Variants of a nanobody against a bacterial RNase H domain protein

Our target was a bacterial RNase H type-1 domain-containing protein.

Target sequence: MSKVLIYTDGGARNNPGPAGAGVIAYEGQRKLFEIKKFLGERTNNAAEYEAVILALTEAKRRGYASREIEVRMDSELIQRQLTDEYQIKEETLWPKYMKVHNLLVAHFPHVRFIHVPREENREADKLVNEAIDEGE

Starting nanobody, numbered sequentially along the chain: EVQLVESGGGVVQPGGSLRLSCAASGSLFRRRSAYWYRQAAGIERELIATIYRSWGTIYVDSVKGRFTISRDNSENTMYLQMNSLRAEDTGLYYCAAFIVVDGTSTAYWGQGTLVTVSS

Backbone model:
Amino acid sequence: MSKVLIYTDGGARNNPGPAGAGVIAYEGQRKLFEIKKFLGERTNNAAEYEAVILALTEAKRRGYASREIEVRMDSELIQRQLTDEYQIKEETLWPKYMKVHNLLVAHFPHVRFIHVPREENREADKLVNEAIDEGE
Amino acid sequence: EVQLVESGGGVVQPGGSLRLSCAASGSLFRRRSAYWYRQAAGIERELIATIYRSWGTIYVDSVKGRFTISRDNSENTMYLQMNSLRAEDTGLYYCAAFIVVDGTSTAYWGQGTLVTVSS
């Protein structure tokens, strides 16, 4: 069975500032879903975590939770925090970290978090910018 | 085989205290993140506290200041000290561990121990 590839990105202008989340998911070349969401005032890192939460929440809603899933992101920091390789020193991120892990435990037996170069994450980045532009 | 066994649940009055234990096979909790979850009736299981490797502890706001997660020196038993208990703390409490292999997490659960806070 083919993997589900989910690209996530989150960002804020002026960090903190107007923020957006972008998500796009594929099976092979077939697009499964995309999300763009204006988040209001956030830091870059908070927006990155919220994009992951949105991605997993939508994947569950669409019935993909039991699949092999790769969640791909261009933030090495967030990827390593989600895999417990890096410490999360900013306590405001802790509730988001806990929410991701609660989703994994309850619904997602086969998820990997993968760091990718920024140029491989362009579609998710575009959705972030659209979300901010539309929500400002 | 990974095994987790919770104990220490019971009936307690509001304002009371309980200490939950989670015994793990081998040294499962040694230098790994380990977790307490709770499940109230009609609600999905929620993460409430974690020992975040060797770096610290993390709590959700609703238990922060009242609950303390810890583990023993052998790191094969994890604890949840629950103080100032409230009716809304009633639920089934689970310990969990994640084993991460090549970026993939697998969750292991105990059977749960029931905590009832009744006025």

Every structure was generated by a model, and every effect on binding was predicted from those interfaces rather than measured.

The first candidate changed the binder's CDR2, taking arginine 53 to lysine and isoleucine 58 to glutamate. Arg53 had hydrogen-bonded to the backbone of target Asp84, while Ile58 lay against target Trp94, Tyr97 and Met98. When the pair was evaluated, the prediction was strongly unfavorable. No reliable binding arrangement emerged. A charge on that hydrophobic helical patch was a plausible cause, although the substitutions were not separated.

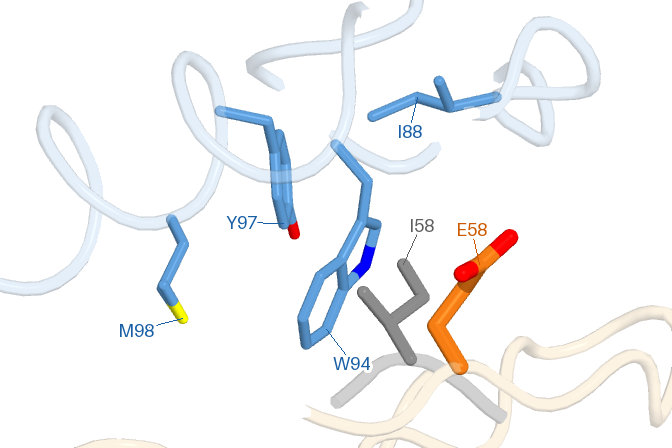
Isoleucine 58 to glutamate, with the old side chain gray, the new one orange, and target Ile88, Trp94, Tyr97 and Met98 blue. Only one of the repeated predictions is pictured each time, with dashes for its possible hydrogen bonds; the text counts only contacts that most of the models share.

The starting design remained our template, the best so far, and next came serine 33 to aspartate with tryptophan 55 to arginine. Ser33, in CDR1, had hydrogen-bonded to target Asp84, and Trp55, in CDR2, covered the target loop from Asp84 to Gln87. This candidate was predicted to bind more loosely. It could not be placed with confidence. Repulsion between the aspartates may have contributed, as may the loss of the tryptophan.

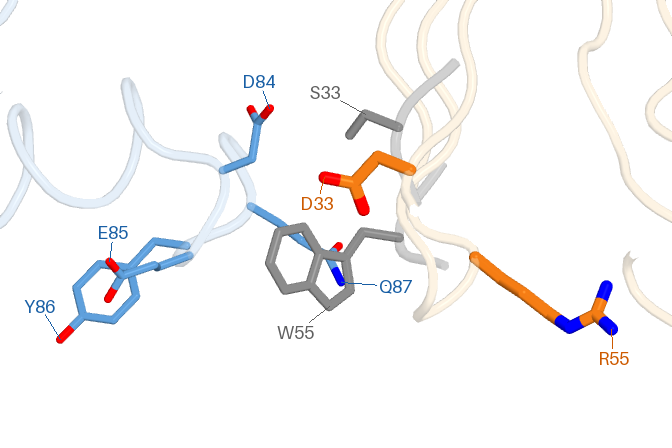
Serine 33 to aspartate and tryptophan 55 to arginine, beside target Asp84 through Gln87.

Then came serine 33 to tyrosine alone, again replacing a hydrogen-bond partner of target Asp84. Against the template, the computed result was far worse. The model found no convincing complex, perhaps because a ring needed more room than this site offered.

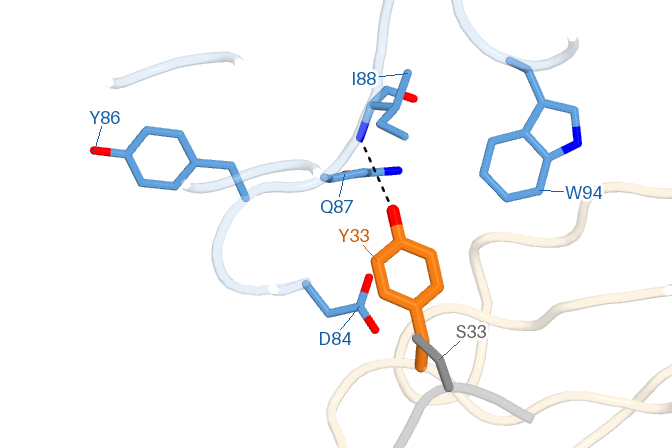
Serine 33 to tyrosine, near target Asp84, Tyr86 and Ile88.

In CDR3, aspartate 102 to glutamate lengthened a residue that grazed target Arg112. Its predicted effect was to leave binding about as it was. Glu102 held no lasting contact, and binder Tyr37 lost touch with target Asn102. Extra reach apparently offered little, and the template stood.

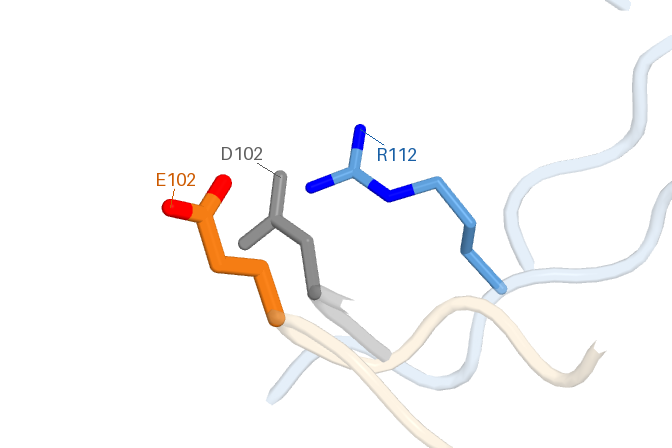
Aspartate 102 to glutamate, beside target Arg112.

Isoleucine 58 to tryptophan revisited the residue resting on target Trp94, Tyr97 and Met98. The computed verdict was strongly unfavorable. There was no dependable structure to inspect, but together with the glutamate candidate, this suggested that the patch needed a side chain both nonpolar and moderate in size.

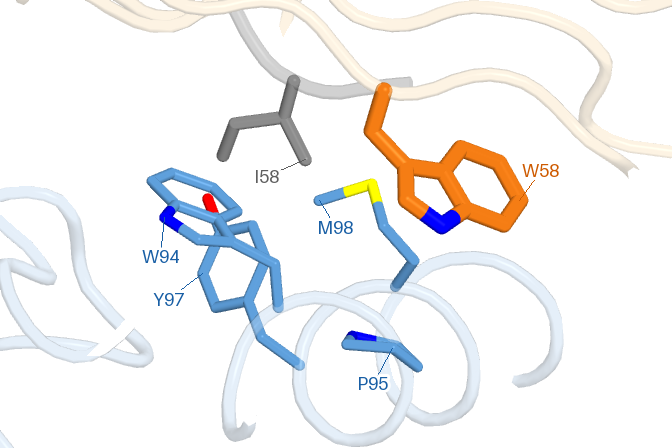
Isoleucine 58 to tryptophan, with target Trp94, Pro95, Tyr97 and Met98.

Threonine 104 to lysine altered another CDR3 residue that brushed target Arg112. This candidate was expected to bind much like the template, which stayed in place. Lys104 lay along target His110 and Arg112, where the neighboring positive charge may have offset the added contact.

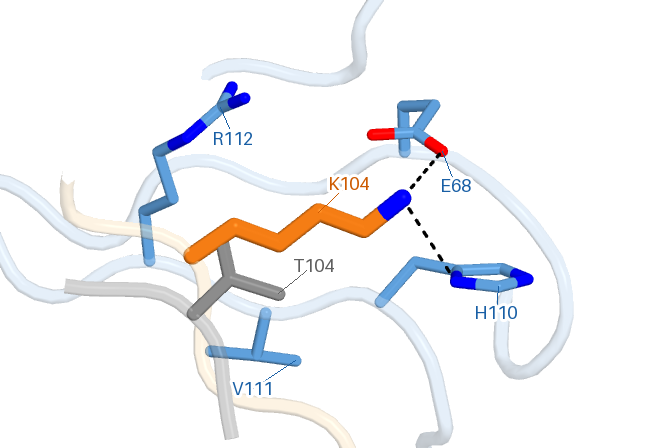
Threonine 104 to lysine, near target His110 and Arg112.

Next door, serine 105 to leucine replaced a residue that only skimmed target Pro109 and Val111. Compared with the template, it was predicted to be better, and it became the new template. Leu105 rested on target Phe113 and made a backbone-to-backbone hydrogen bond with target Val111. Elsewhere, binder Tyr35 gained a hydrogen bond to target Tyr97, while binder Tyr37 left target Asn102. The larger nonpolar side chain probably helped seat CDR3 along the target's strand.

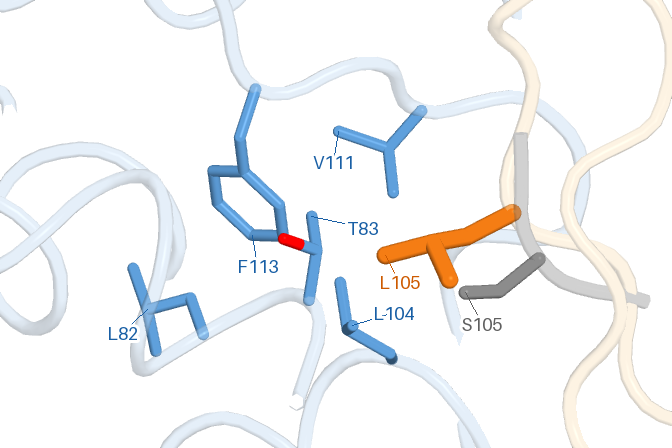
Serine 105 to leucine, with target Leu104, Val111 and Phe113.

Phenylalanine 98 to tryptophan enlarged a CDR3 ring that leaned on target Val105. What this did to predicted binding was very little, and it was not kept. Trp98 also reached target His101 and Leu104, so touching more of that helix was apparently not enough.

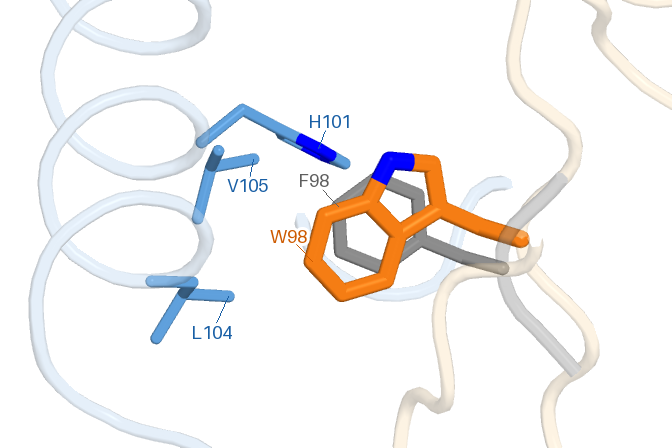
Phenylalanine 98 to tryptophan, with target His101, Leu104 and Val105.

Phenylalanine 98 to tyrosine gave the same ring, against target Val105, a hydroxyl. On evaluation, the prediction was neutral, leaving the template unchanged. Tyr98 touched target His101 and Val105, but its hydroxyl seemingly found no partner on the target.

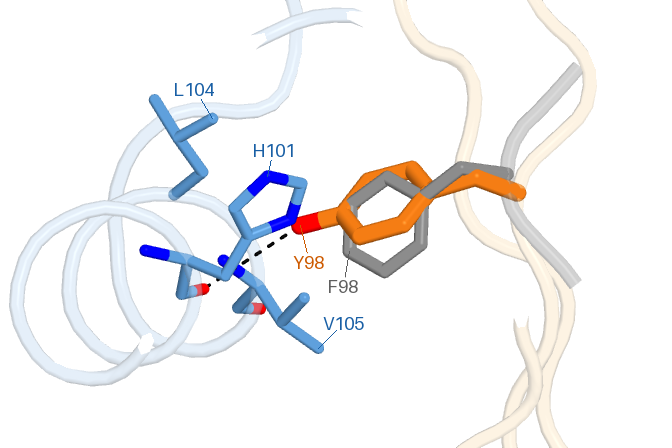
Phenylalanine 98 to tyrosine, with target His101, Leu104 and Val105.

Leucine 105 to tyrosine exchanged the residue engaging target Val111 and Phe113. This candidate was modelled as binding about as tightly as the template, so leucine stayed. Tyr105 contacted target His101, Leu104 and Phe113, and hydrogen-bonded to the target backbone at Leu82 instead of Val111. It looked like an even trade between bulky side chains covering Phe113.

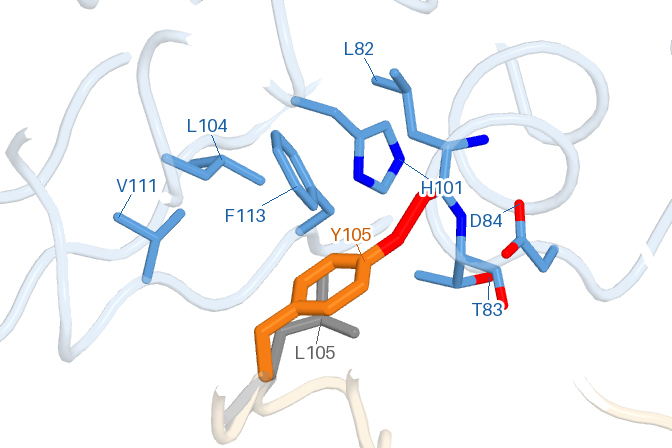
Leucine 105 to tyrosine, with target Leu82, His101, Leu104 and Phe113.

In CDR1, alanine 34 to methionine changed a residue with no consistent target contact. Relative to the template, predicted binding improved, and the substitution was carried forward. Met34 made no consistent contact either, yet the interface shifted. Binder Leu47, Tyr52 and Ile58 gained contact with target His101, Asp84 and Ile88, respectively, while binder Ser33, Tyr35 and Arg53 each lost a hydrogen bond. Those changes did not clearly explain the gain, although methionine may have repacked the nanobody beneath its loops.

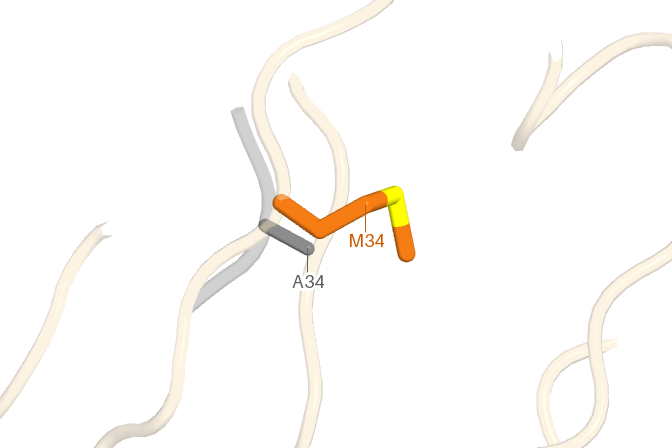
Alanine 34 to methionine, with no target residue near enough to draw.

Alanine 107 to tyrosine, in CDR3, also began from a residue with no stable hold on the target. Its predicted effect was to strengthen binding greatly, and this candidate became the template. Tyr107 hydrogen-bonded to target His101 and lay against target Leu104 and Val105. Meanwhile, binder Phe98 shifted from target Val105 to Thr83 and Asp84, binder Tyr35 shifted from target His101 to Asp84, and binder Leu47 also left that histidine. Tyrosine likely suited this helix by offering a ring to its aliphatic residues and a polar partner to its histidine.

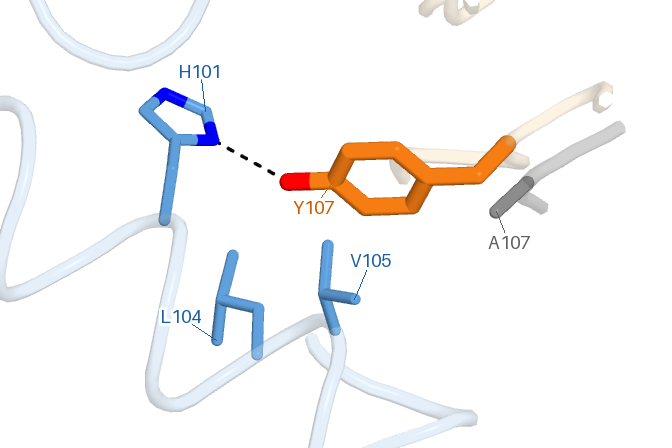
Alanine 107 to tyrosine, with target His101, Leu104 and Val105.

Tryptophan 55 to glycine came together with phenylalanine 98 to leucine. By then Trp55 had no persistent target contact, while Phe98 touched target Thr83, Asp84 and His101. The computed assessment was favorable, and both entered the template. Gly55 held no contact, and Leu98 only grazed target Asp84 and His101. Trimming bulk may have eased crowding, but the contacts gave no clear explanation, and neither substitution could be credited alone.

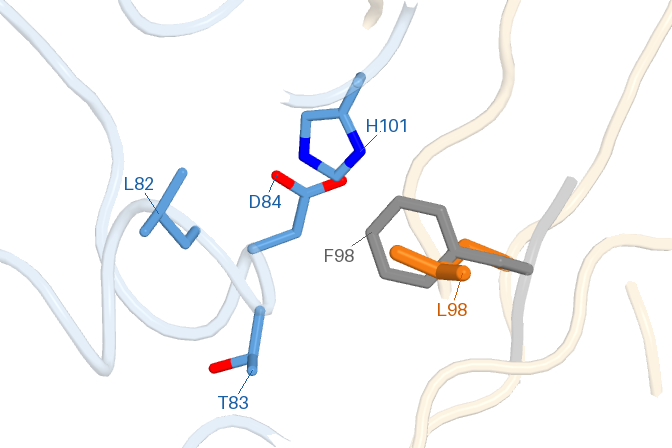
Phenylalanine 98 to leucine, with target Leu82, Thr83, Asp84 and His101.

In CDR2, glycine 56 to glutamate was paired with tyrosine 59 to threonine. Gly56 had brushed target Gln87, and Tyr59 had skimmed target Trp94 and Met98. The candidate was expected to bind about like the template and was set aside. Glu56 settled against that glutamine, while Thr59 kept the same faint contacts, suggesting that both positions were peripheral.

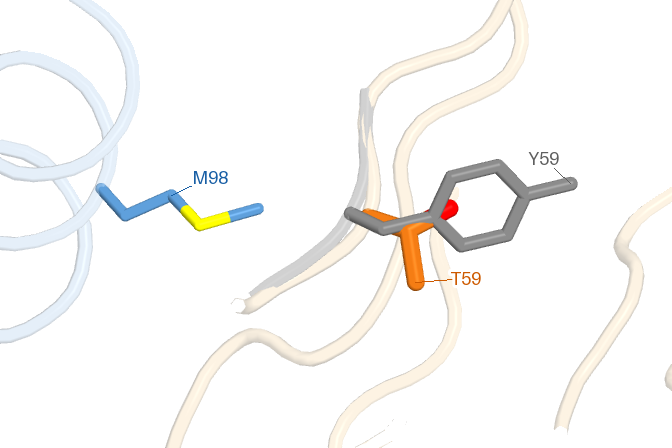
Tyrosine 59 to threonine, near target Met98.

Tyrosine 35 to phenylalanine, in CDR1, accompanied serine 54 to lysine, in CDR2. Tyr35 had hydrogen-bonded to target Asp84, and Ser54 just reached target Gln87. Against the template, the prediction was roughly equivalent, and neither was adopted. Phe35 only grazed target Asp84 and Tyr97, and Lys54 made no lasting contact. Binder Ser33 regained its hydrogen bond to target Asp84, possibly compensating for the missing hydroxyl.

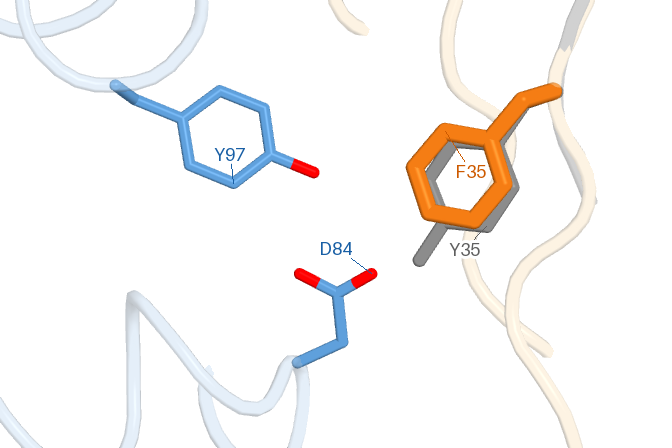
Tyrosine 35 to phenylalanine, with target Asp84 and Tyr97.

The best candidate overall carried Met34, Gly55, Leu98, Leu105 and Tyr107. It had a confidently modelled interface and was predicted to bind far better than the start.

Its sequence: EVQLVESGGGVVQPGGSLRLSCAASGSLFRRRSMYWYRQAAGIERELIATIYRSGGTIYVDSVKGRFTISRDNSENTMYLQMNSLRAEDTGLYYCAALIVVDGTLTYYWGQGTLVTVSS

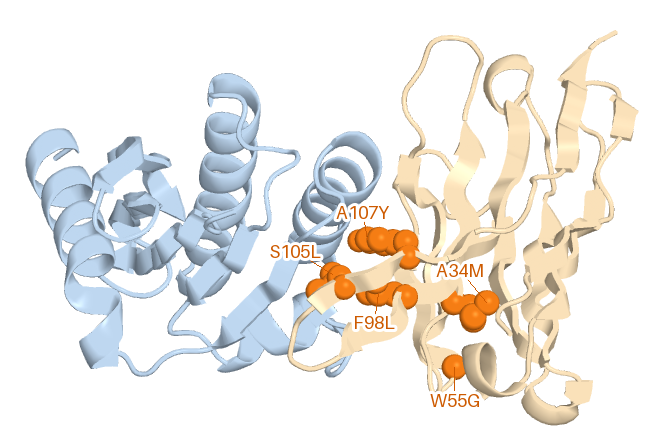
The whole final complex, with the target pale blue, the binder pale orange, and side chains differing from the start as orange spheres.

So what did this target want? In CDR3, the predictions favored tyrosine at 107 against the target's His101, Leu104 and Val105, and leucine or tyrosine at 105 over target Phe113. In the final model, that loop's backbone hydrogen-bonded along the target strand, and binder Asp102 formed a salt bridge with target Arg112. The predictions also favored a medium aliphatic residue at binder position 58, a small uncharged one at 33, a hydroxyl available to target Asp84, methionine at 34 and, jointly, smaller residues at 55 and 98.

Several untested binder positions completed the modelled interface. Tyr52 held the target loop around Gln87, framework Leu47 and Val60 covered target Met98, Tyr37 and Trp109 met target Val105, and Glu44 and Lys64 paired with target His107 and Glu91, respectively. What the predictions argued against was a large ring at binder position 33 or 58 and, less certainly because it appeared only in paired substitutions, a negative charge at either.